# Annotated Walk-Through: Redesigning a Binder for a YCII-Related Domain

## The chemical problem

The target is a YCII-related domain-containing protein from *Deinococcus*. Every structure and every effect described here is computed; nothing has been measured in the laboratory.

Target sequence: MSENLFVLIVKYIRPSAEVEARRVEHREWLDVYYRQGRFLVSGPQVPRDGGIILAKGGTKADWEKIAQEDPFVTSGVAVYEVIEFEPVKRHGSLNLPDVPAVQ

The site mixes two kinds of chemistry. Strand residues such as I9, V79 and Y80, together with I13 and V73 nearby, offer greasy or aromatic surface. Around them lies charge: acidic E25, E28, E64, E69 and E81, and basic K11 and R14. A binder has to fill the greasy parts snugly and answer the charges with opposite ones, without burying polar groups that find no partner.

The starting binder is an 85-residue minibinder.

Starting binder sequence: SNMRFRVEDVRVGVNRRTGRPVLVFFLESEGRRYILALLQGPPEERELYERVAREVKRRAQAAGRELSPEELEALARRVLEELRR

In its modelled complex, the binder's third strand does much of the work. I35 packs against target E64 and pairs backbone to backbone with Y80, while L36 sits on V79 and A37 on V73. R32 forms a salt bridge with E81. Elsewhere, binder R16 pairs with target E69, and binder E70 with target R14. Each variant below is compared with the template, meaning the best design so far.

## V24F

V24 lies on the binder's second strand and packs against target Q68. The replacement swaps a small greasy side chain for a large aromatic one.

Per the model, binding after V24F, relative to the template, moves downward, so the starting design remains the template. The model does not settle on a position for F24, so its contacts cannot be read. One possible reason is size: the ring may not fit easily in this setting.

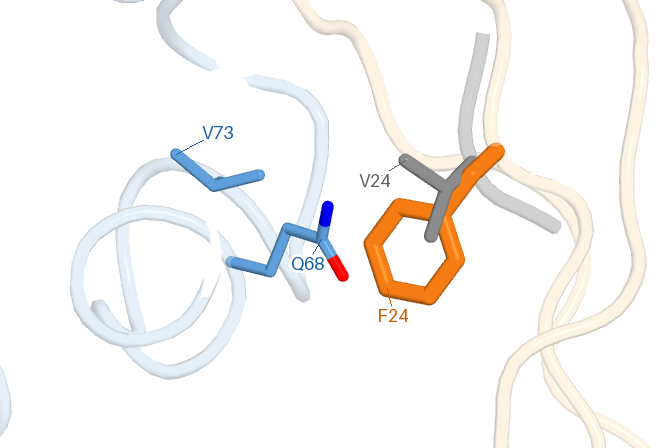
Close-up of V24F near target residues Q68 and V73, with the old side chain in gray, the new one in orange and the target's residues in blue. Each close-up shows one of several predicted models, with close polar atoms joined by dashes; the text counts only contacts that most of the models share.

## I35Y with L36F

These neighbors sit on the third strand. I35 packs on target E64 and shares a backbone pairing with Y80; L36 packs on V79. Both become aromatic.

The double variant is predicted to bind the target less tightly than the template, which stays unchanged. Neither new side chain is placed with confidence. Added bulk is a plausible problem, but the pair cannot show which replacement matters more.

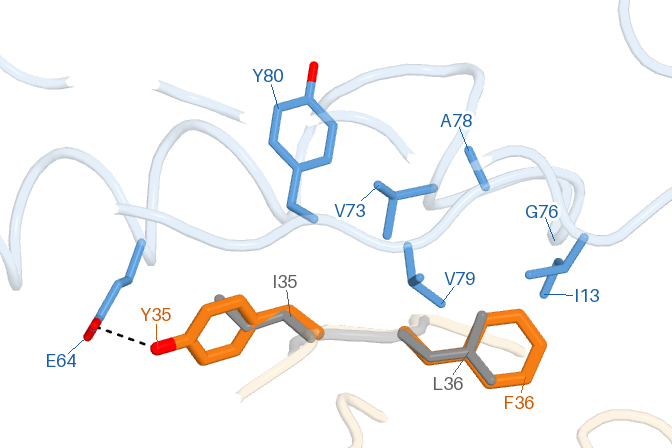
Close-up of I35Y and L36F near target residues E64, V73, V79 and Y80.

## I35Y

Here the tyrosine comes alone, with L36 left in place. The isoleucine it replaces has the same contacts as before, with target E64 and Y80.

Our model suggests that I35Y hinders recognition of the target, and the template stands. Y35 again has no reliable position. Since L36 is untouched, the tyrosine is enough by itself to bring a predicted loss. It is both larger and more polar than isoleucine, and either property could be at fault.

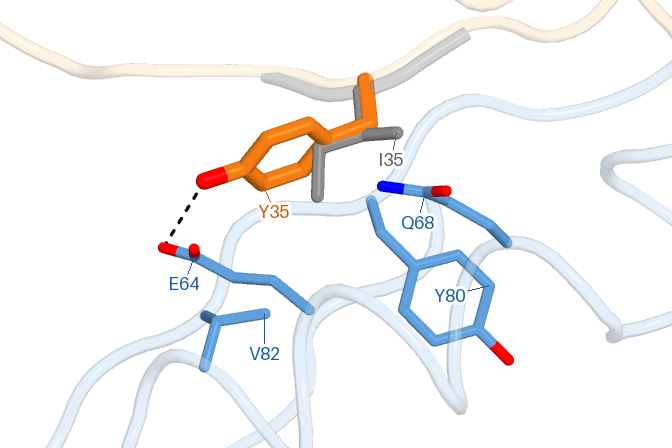
Close-up of I35Y near target residues E64, Q68 and Y80.

## A37G

A37, also on the third strand, packs its small methyl group on target V73. Glycine removes that side chain altogether.

What A37G does, basically, is boost binding, and by a large predicted margin. This variant becomes the new template. G37 now makes backbone hydrogen bonds with target V73 and G76, while binder V22 gains packing on T74 and L36 on G76. The likely reason is size: without the methyl group, the two backbones may approach more easily.

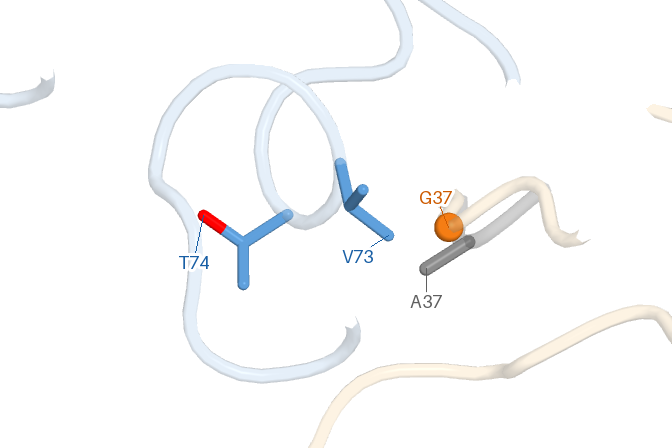
Close-up of A37G near target residues V73 and T74.

## G13A with I35Y

G13, on the first strand, only grazes target Q68. I35 still packs on E64 and pairs with the backbone of Y80. The variant adds a methyl group at the first position and tyrosine at the second.

From what the model says, the pair likely diminishes binding, and severely; the template is kept. A13 now packs on Q68, and Y35 adds a hydrogen bond to E64 while keeping its other contacts. However, G37 loses its backbone bond with target G76. That loss may contribute, though the pair does not reveal which replacement causes it.

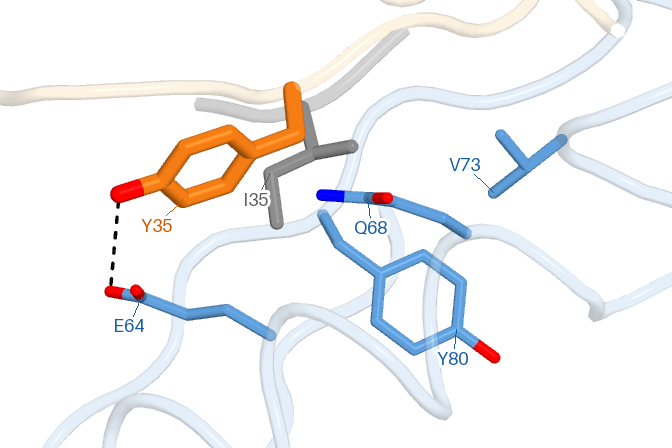
Close-up of I35Y, from the variant that also carries G13A, near target residues E64, Q68, V73 and Y80.

## I35Y, with G13 restored

This variant tests the tyrosine alone on the current template, where I35 packs on E64 and pairs with Y80.

The predicted grip of the I35Y variant on the target loosens greatly, so I35 stays. Yet the contacts look richer: Y35 hydrogen-bonds to E64, packs on E64, Q68 and Y80, and keeps the backbone pairing. The contact list therefore does not explain the result. A reasonable inference is that placing a larger, more polar side chain here costs more than the new contacts repay.

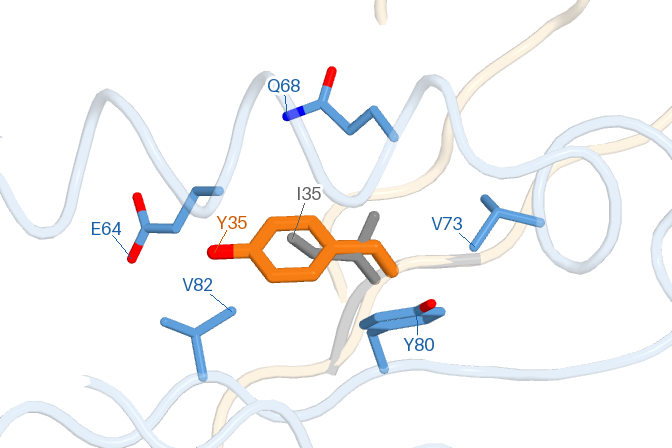
Close-up of I35Y near target residues E64, Q68, V73 and Y80.

## R32M

R32, on the third strand, packs on target E81 and forms a salt bridge with it. Methionine is also long and flexible, but carries no charge.

Per the model, binding after R32M, relative to the template, moves sharply downward, and R32 is retained. M32 still packs on E81, but the salt bridge is gone. The likely lesson is about charge: packing alone does not replace the attraction between opposite charges.

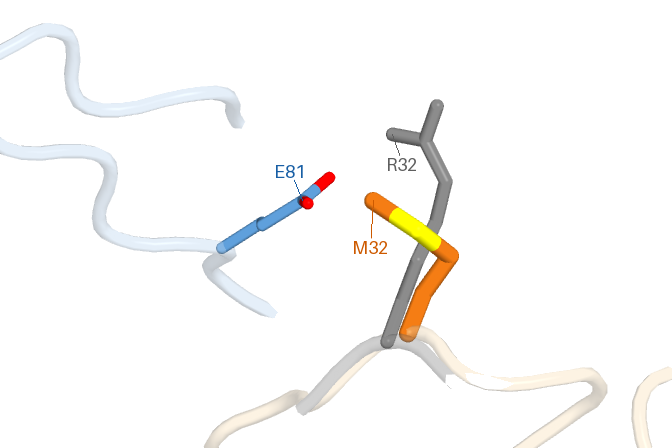
Close-up of R32M near target residue E81.

## E70R

E70 sits on the binder's second helix, where its negative charge pairs with target R14. Arginine reverses that charge.

The E70R variant is predicted to bind the target less tightly than the template, which does not change. R70 makes no lasting contact with the target. This fits simple electrostatics: two positive side chains should repel each other, where glutamate and arginine attract.

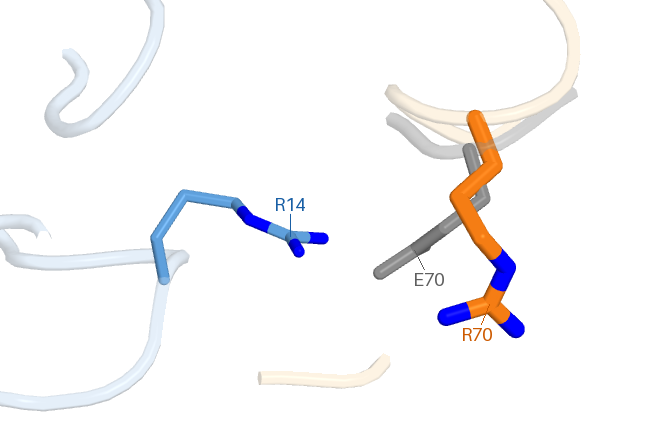
Close-up of E70R near target residue R14.

## M3V with I35M

M3 lies in a loop and packs on target K11; I35 has its familiar contacts with E64 and Y80. The first residue becomes shorter, the second longer and more flexible.

Our model suggests that this pair hinders recognition of the target, and neither replacement is kept. V3 now only brushes K11, as might be expected of a shorter side chain. M35 keeps both the packing on E64 and the backbone pairing with Y80. The lost reach at position 3 may matter, but the two effects cannot be separated.

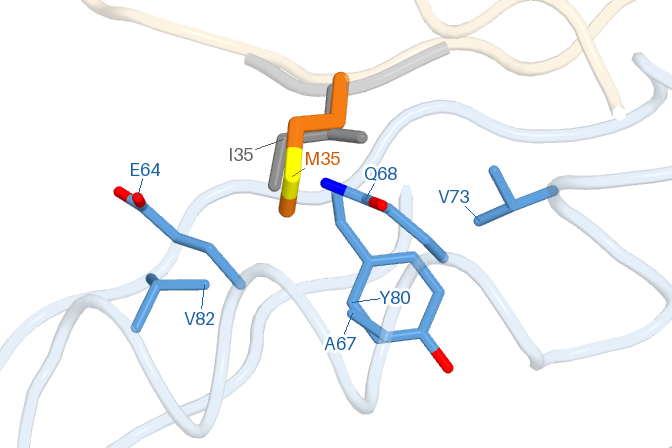
Close-up of I35M, from the variant that also carries M3V, near target residues E64, Q68, V73 and Y80.

## F26H

F26, on the second strand, lightly touches target E64 and Q68. Histidine keeps an aromatic ring but is smaller and more polar.

What F26H does, basically, is reduce binding, according to the prediction, so F26 remains in the template. H26 makes the same light contacts with the same two residues. Those contacts do not explain the loss.

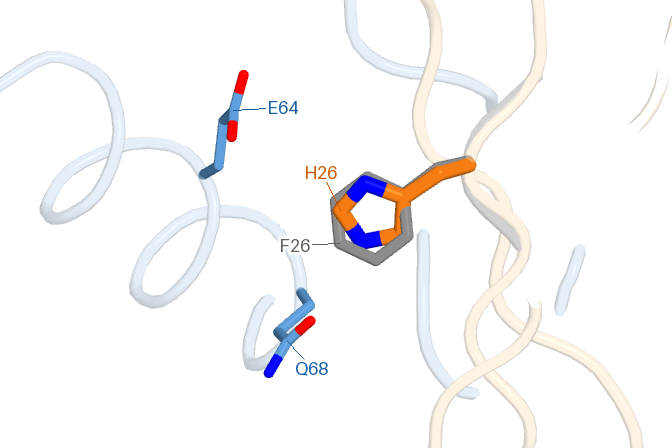
Close-up of F26H near target residues E64 and Q68.

## S1L with R32K

S1, in the opening loop, packs on target I13, and R32 holds its salt bridge with E81. Leucine makes the first position greasier; lysine keeps the positive charge at the second.

From what the model says, the pair likely diminishes binding, and the template stands. L1 touches Y12 and I13 only lightly, while K32 merely skims E81 and forms no salt bridge. The weakened charge pairing is a plausible cause, but S1L may share the blame.

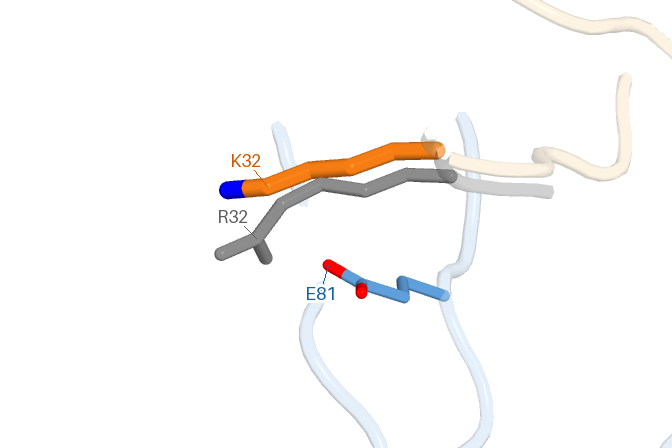
Close-up of R32K, from the variant that also carries S1L, near target residue E81.

## S1Y

Now position 1 changes alone. The serine that packs on target I13 gives way to a large aromatic residue.

The predicted grip of the S1Y variant on the target loosens, and serine stays. Y1 still packs on I13, so the contacts offer no explanation. A larger side chain does not guarantee a more useful contact.

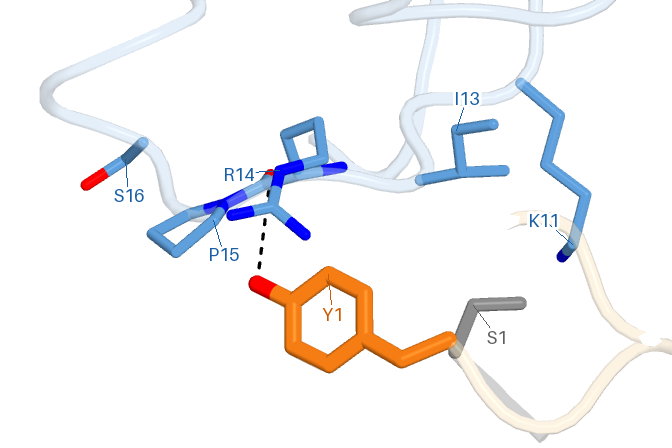
Close-up of S1Y near target residues K11, I13 and R14.

## N15D with I35Y

N15, on the first strand, has no steady contact with the target, whereas I35 packs on E64 and pairs with Y80. The variant gives position 15 a negative charge and position 35 a tyrosine.

Per the model, binding after this double replacement, relative to the template, moves steeply downward; neither change is carried forward. D15 still finds no steady partner. Y35 bonds to E64 and packs on E64, Q68 and Y80, but binder E70 loses its salt bridge with target R14. I35Y alone already brings a large predicted loss on this template, so the role of N15D remains unclear.

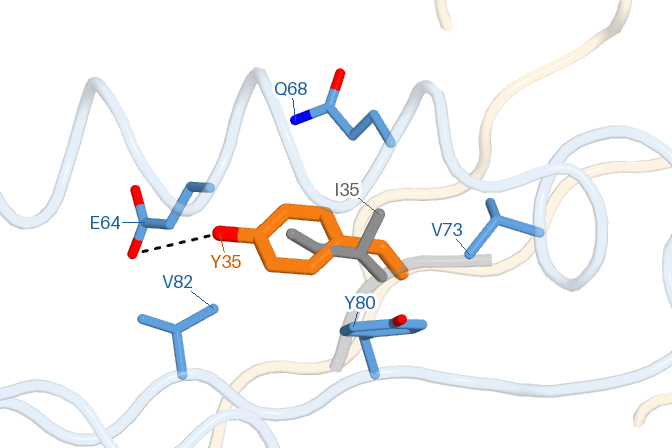
Close-up of I35Y, from the variant that also carries N15D, near target residues E64, Q68, V73 and Y80.

## R16P with V24F

R16, in a loop, forms a salt bridge with target E69 and a hydrogen bond to target Y33. V24 packs on Q68. Proline removes the charge at position 16, and phenylalanine returns at position 24.

The double variant is predicted to bind the target more tightly than the template, and it becomes the new one. P16 packs on E69, while F24 reaches Q68, V73 and T74. Elsewhere, N15 packs on T74, R17 forms a salt bridge with E28, and Q40 hydrogen-bonds to the backbone of T74. The wider greasy contact of F24 may help, but credit cannot be divided between the two replacements.

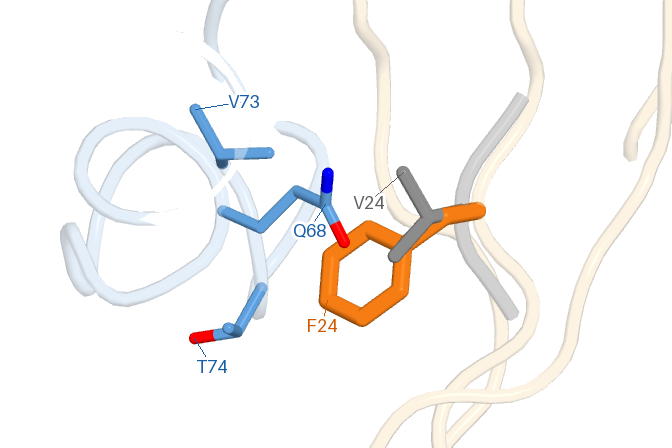
Close-up of V24F, from the variant that also carries R16P, near target residues Q68, V73 and T74.

## F24Y

F24 packs on target Q68, V73 and T74. Tyrosine keeps the ring and adds a hydroxyl group.

Our model suggests that F24Y hinders recognition of the target, so phenylalanine stays. Y24 keeps all three packing contacts and gains a hydrogen bond to the backbone of Q68. The likely inference is that the added polarity costs more than this bond returns.

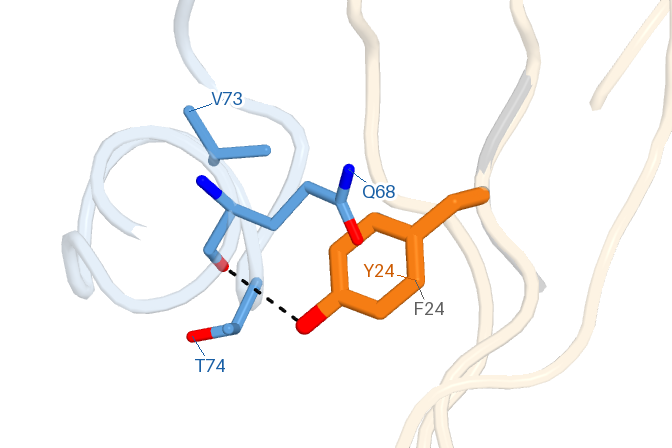
Close-up of F24Y near target residues Q68, V73 and T74.

## L36V

L36, on the third strand, packs on target I13, G76 and V79. Valine is greasy too, but smaller.

What L36V does, basically, is boost binding, by the model's estimate, and V36 enters the template. The contact with I13 disappears, those with G76 and V79 remain, and neighboring I35 gains packing on Q68. A smaller side chain may simply fit better here.

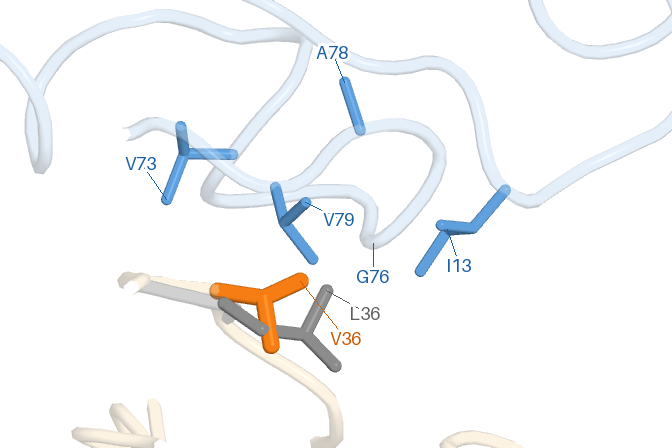
Close-up of L36V near target residues I13, V73, G76 and V79.

## L38R

L38, farther along the same strand, lightly touches target G76. Arginine is longer and positively charged.

From what the model says, L38R likely diminishes binding by a wide margin, and L38 is retained. The position of R38 is too uncertain to interpret. Putting a charge in place of a greasy side chain is the probable difficulty.

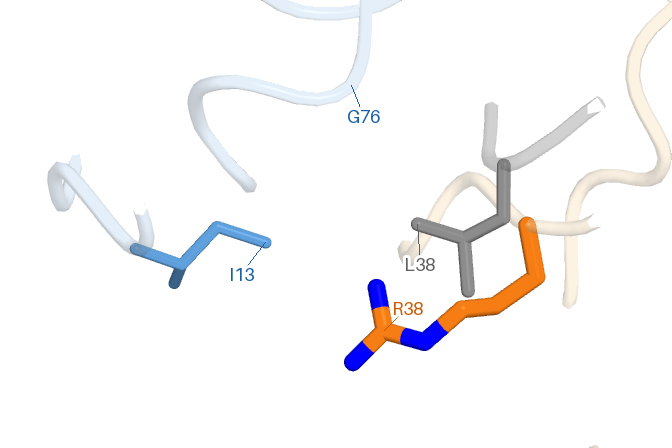
Close-up of L38R near target residues I13 and G76.

## N15Q

N15 now packs on target T74. Glutamine has the same amide group on a longer side chain.

The predicted grip of the N15Q variant on the target loosens, and asparagine stays. Q15 still packs on T74, so the contacts do not account for the loss; the extra length may be unwelcome.

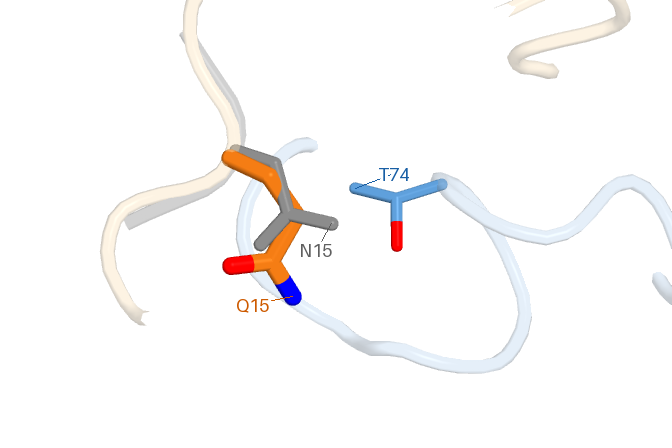
Close-up of N15Q near target residue T74.

## F24Y, with V36 in place

The tyrosine returns, this time on the template carrying V36. F24 again packs on Q68, V73 and T74.

Per the model, binding after F24Y, relative to the template, moves far downward, and F24 is kept. Y24 again hydrogen-bonds to the backbone of Q68 but no longer packs on T74. As before, the added hydroxyl appears to cost more than its bond returns.

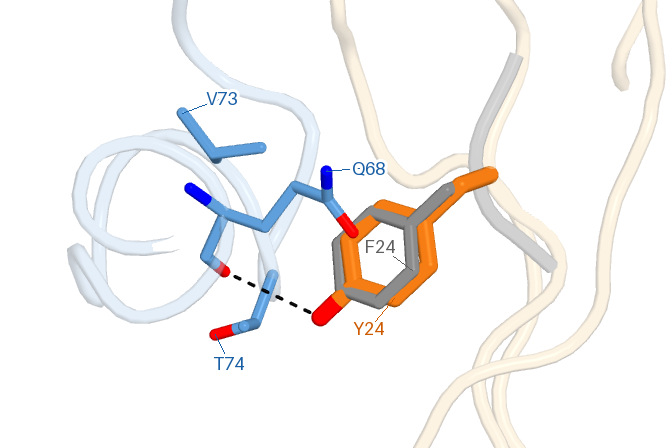
Close-up of F24Y near target residues Q68, V73 and T74.

## The final design

The best design carries R16P, V24F, L36V and A37G. It is predicted to bind far more tightly than the starting binder, and its interface is modelled with confidence.

Final binder sequence: SNMRFRVEDVRVGVNPRTGRPVLFFFLESEGRRYIVGLLQGPPEERELYERVAREVKRRAQAAGRELSPEELEALARRVLEELRR

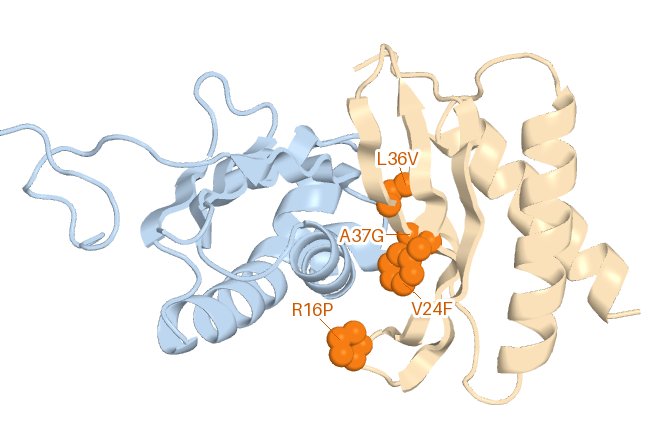
The whole final complex, with the target in pale blue, the binder in pale orange and the side chains that differ from the start as orange spheres.

## What this target wants from a binder

The predictions favor a close-fitting third strand. Position 37 wants glycine, whose backbone pairs with target V73 and G76. Position 36 favors compact, greasy valine over leucine. Position 35 favors isoleucine, which packs on E64 and Q68 while its backbone pairs with Y80. Tyrosine there is predicted to do harm every time, even when it gains contacts; methionine also fares worse, though only tested alongside M3V. Position 38 favors leucine over charged arginine.

On the second strand, position 24 favors phenylalanine against Q68, V73 and T74, and tyrosine is a poor substitute. This preference depends on context: V24F is predicted to weaken the starting design, and to help only later, with G37 present and R16P alongside. Proline's own value at position 16 is therefore unsettled.

Charge matters at the edges. Arginine at position 32 answers target E81, and glutamate at position 70 answers R14. The predictions disfavor neutralizing the first or reversing the second. R17, near E25 and E28, looks well placed too, though it is never varied.

Above all, avoid judging a replacement by its contacts alone. In these predictions, extra bulk or a new hydrogen bond often accompanies weaker binding. Fit, greasy character and matched charge are the better guides.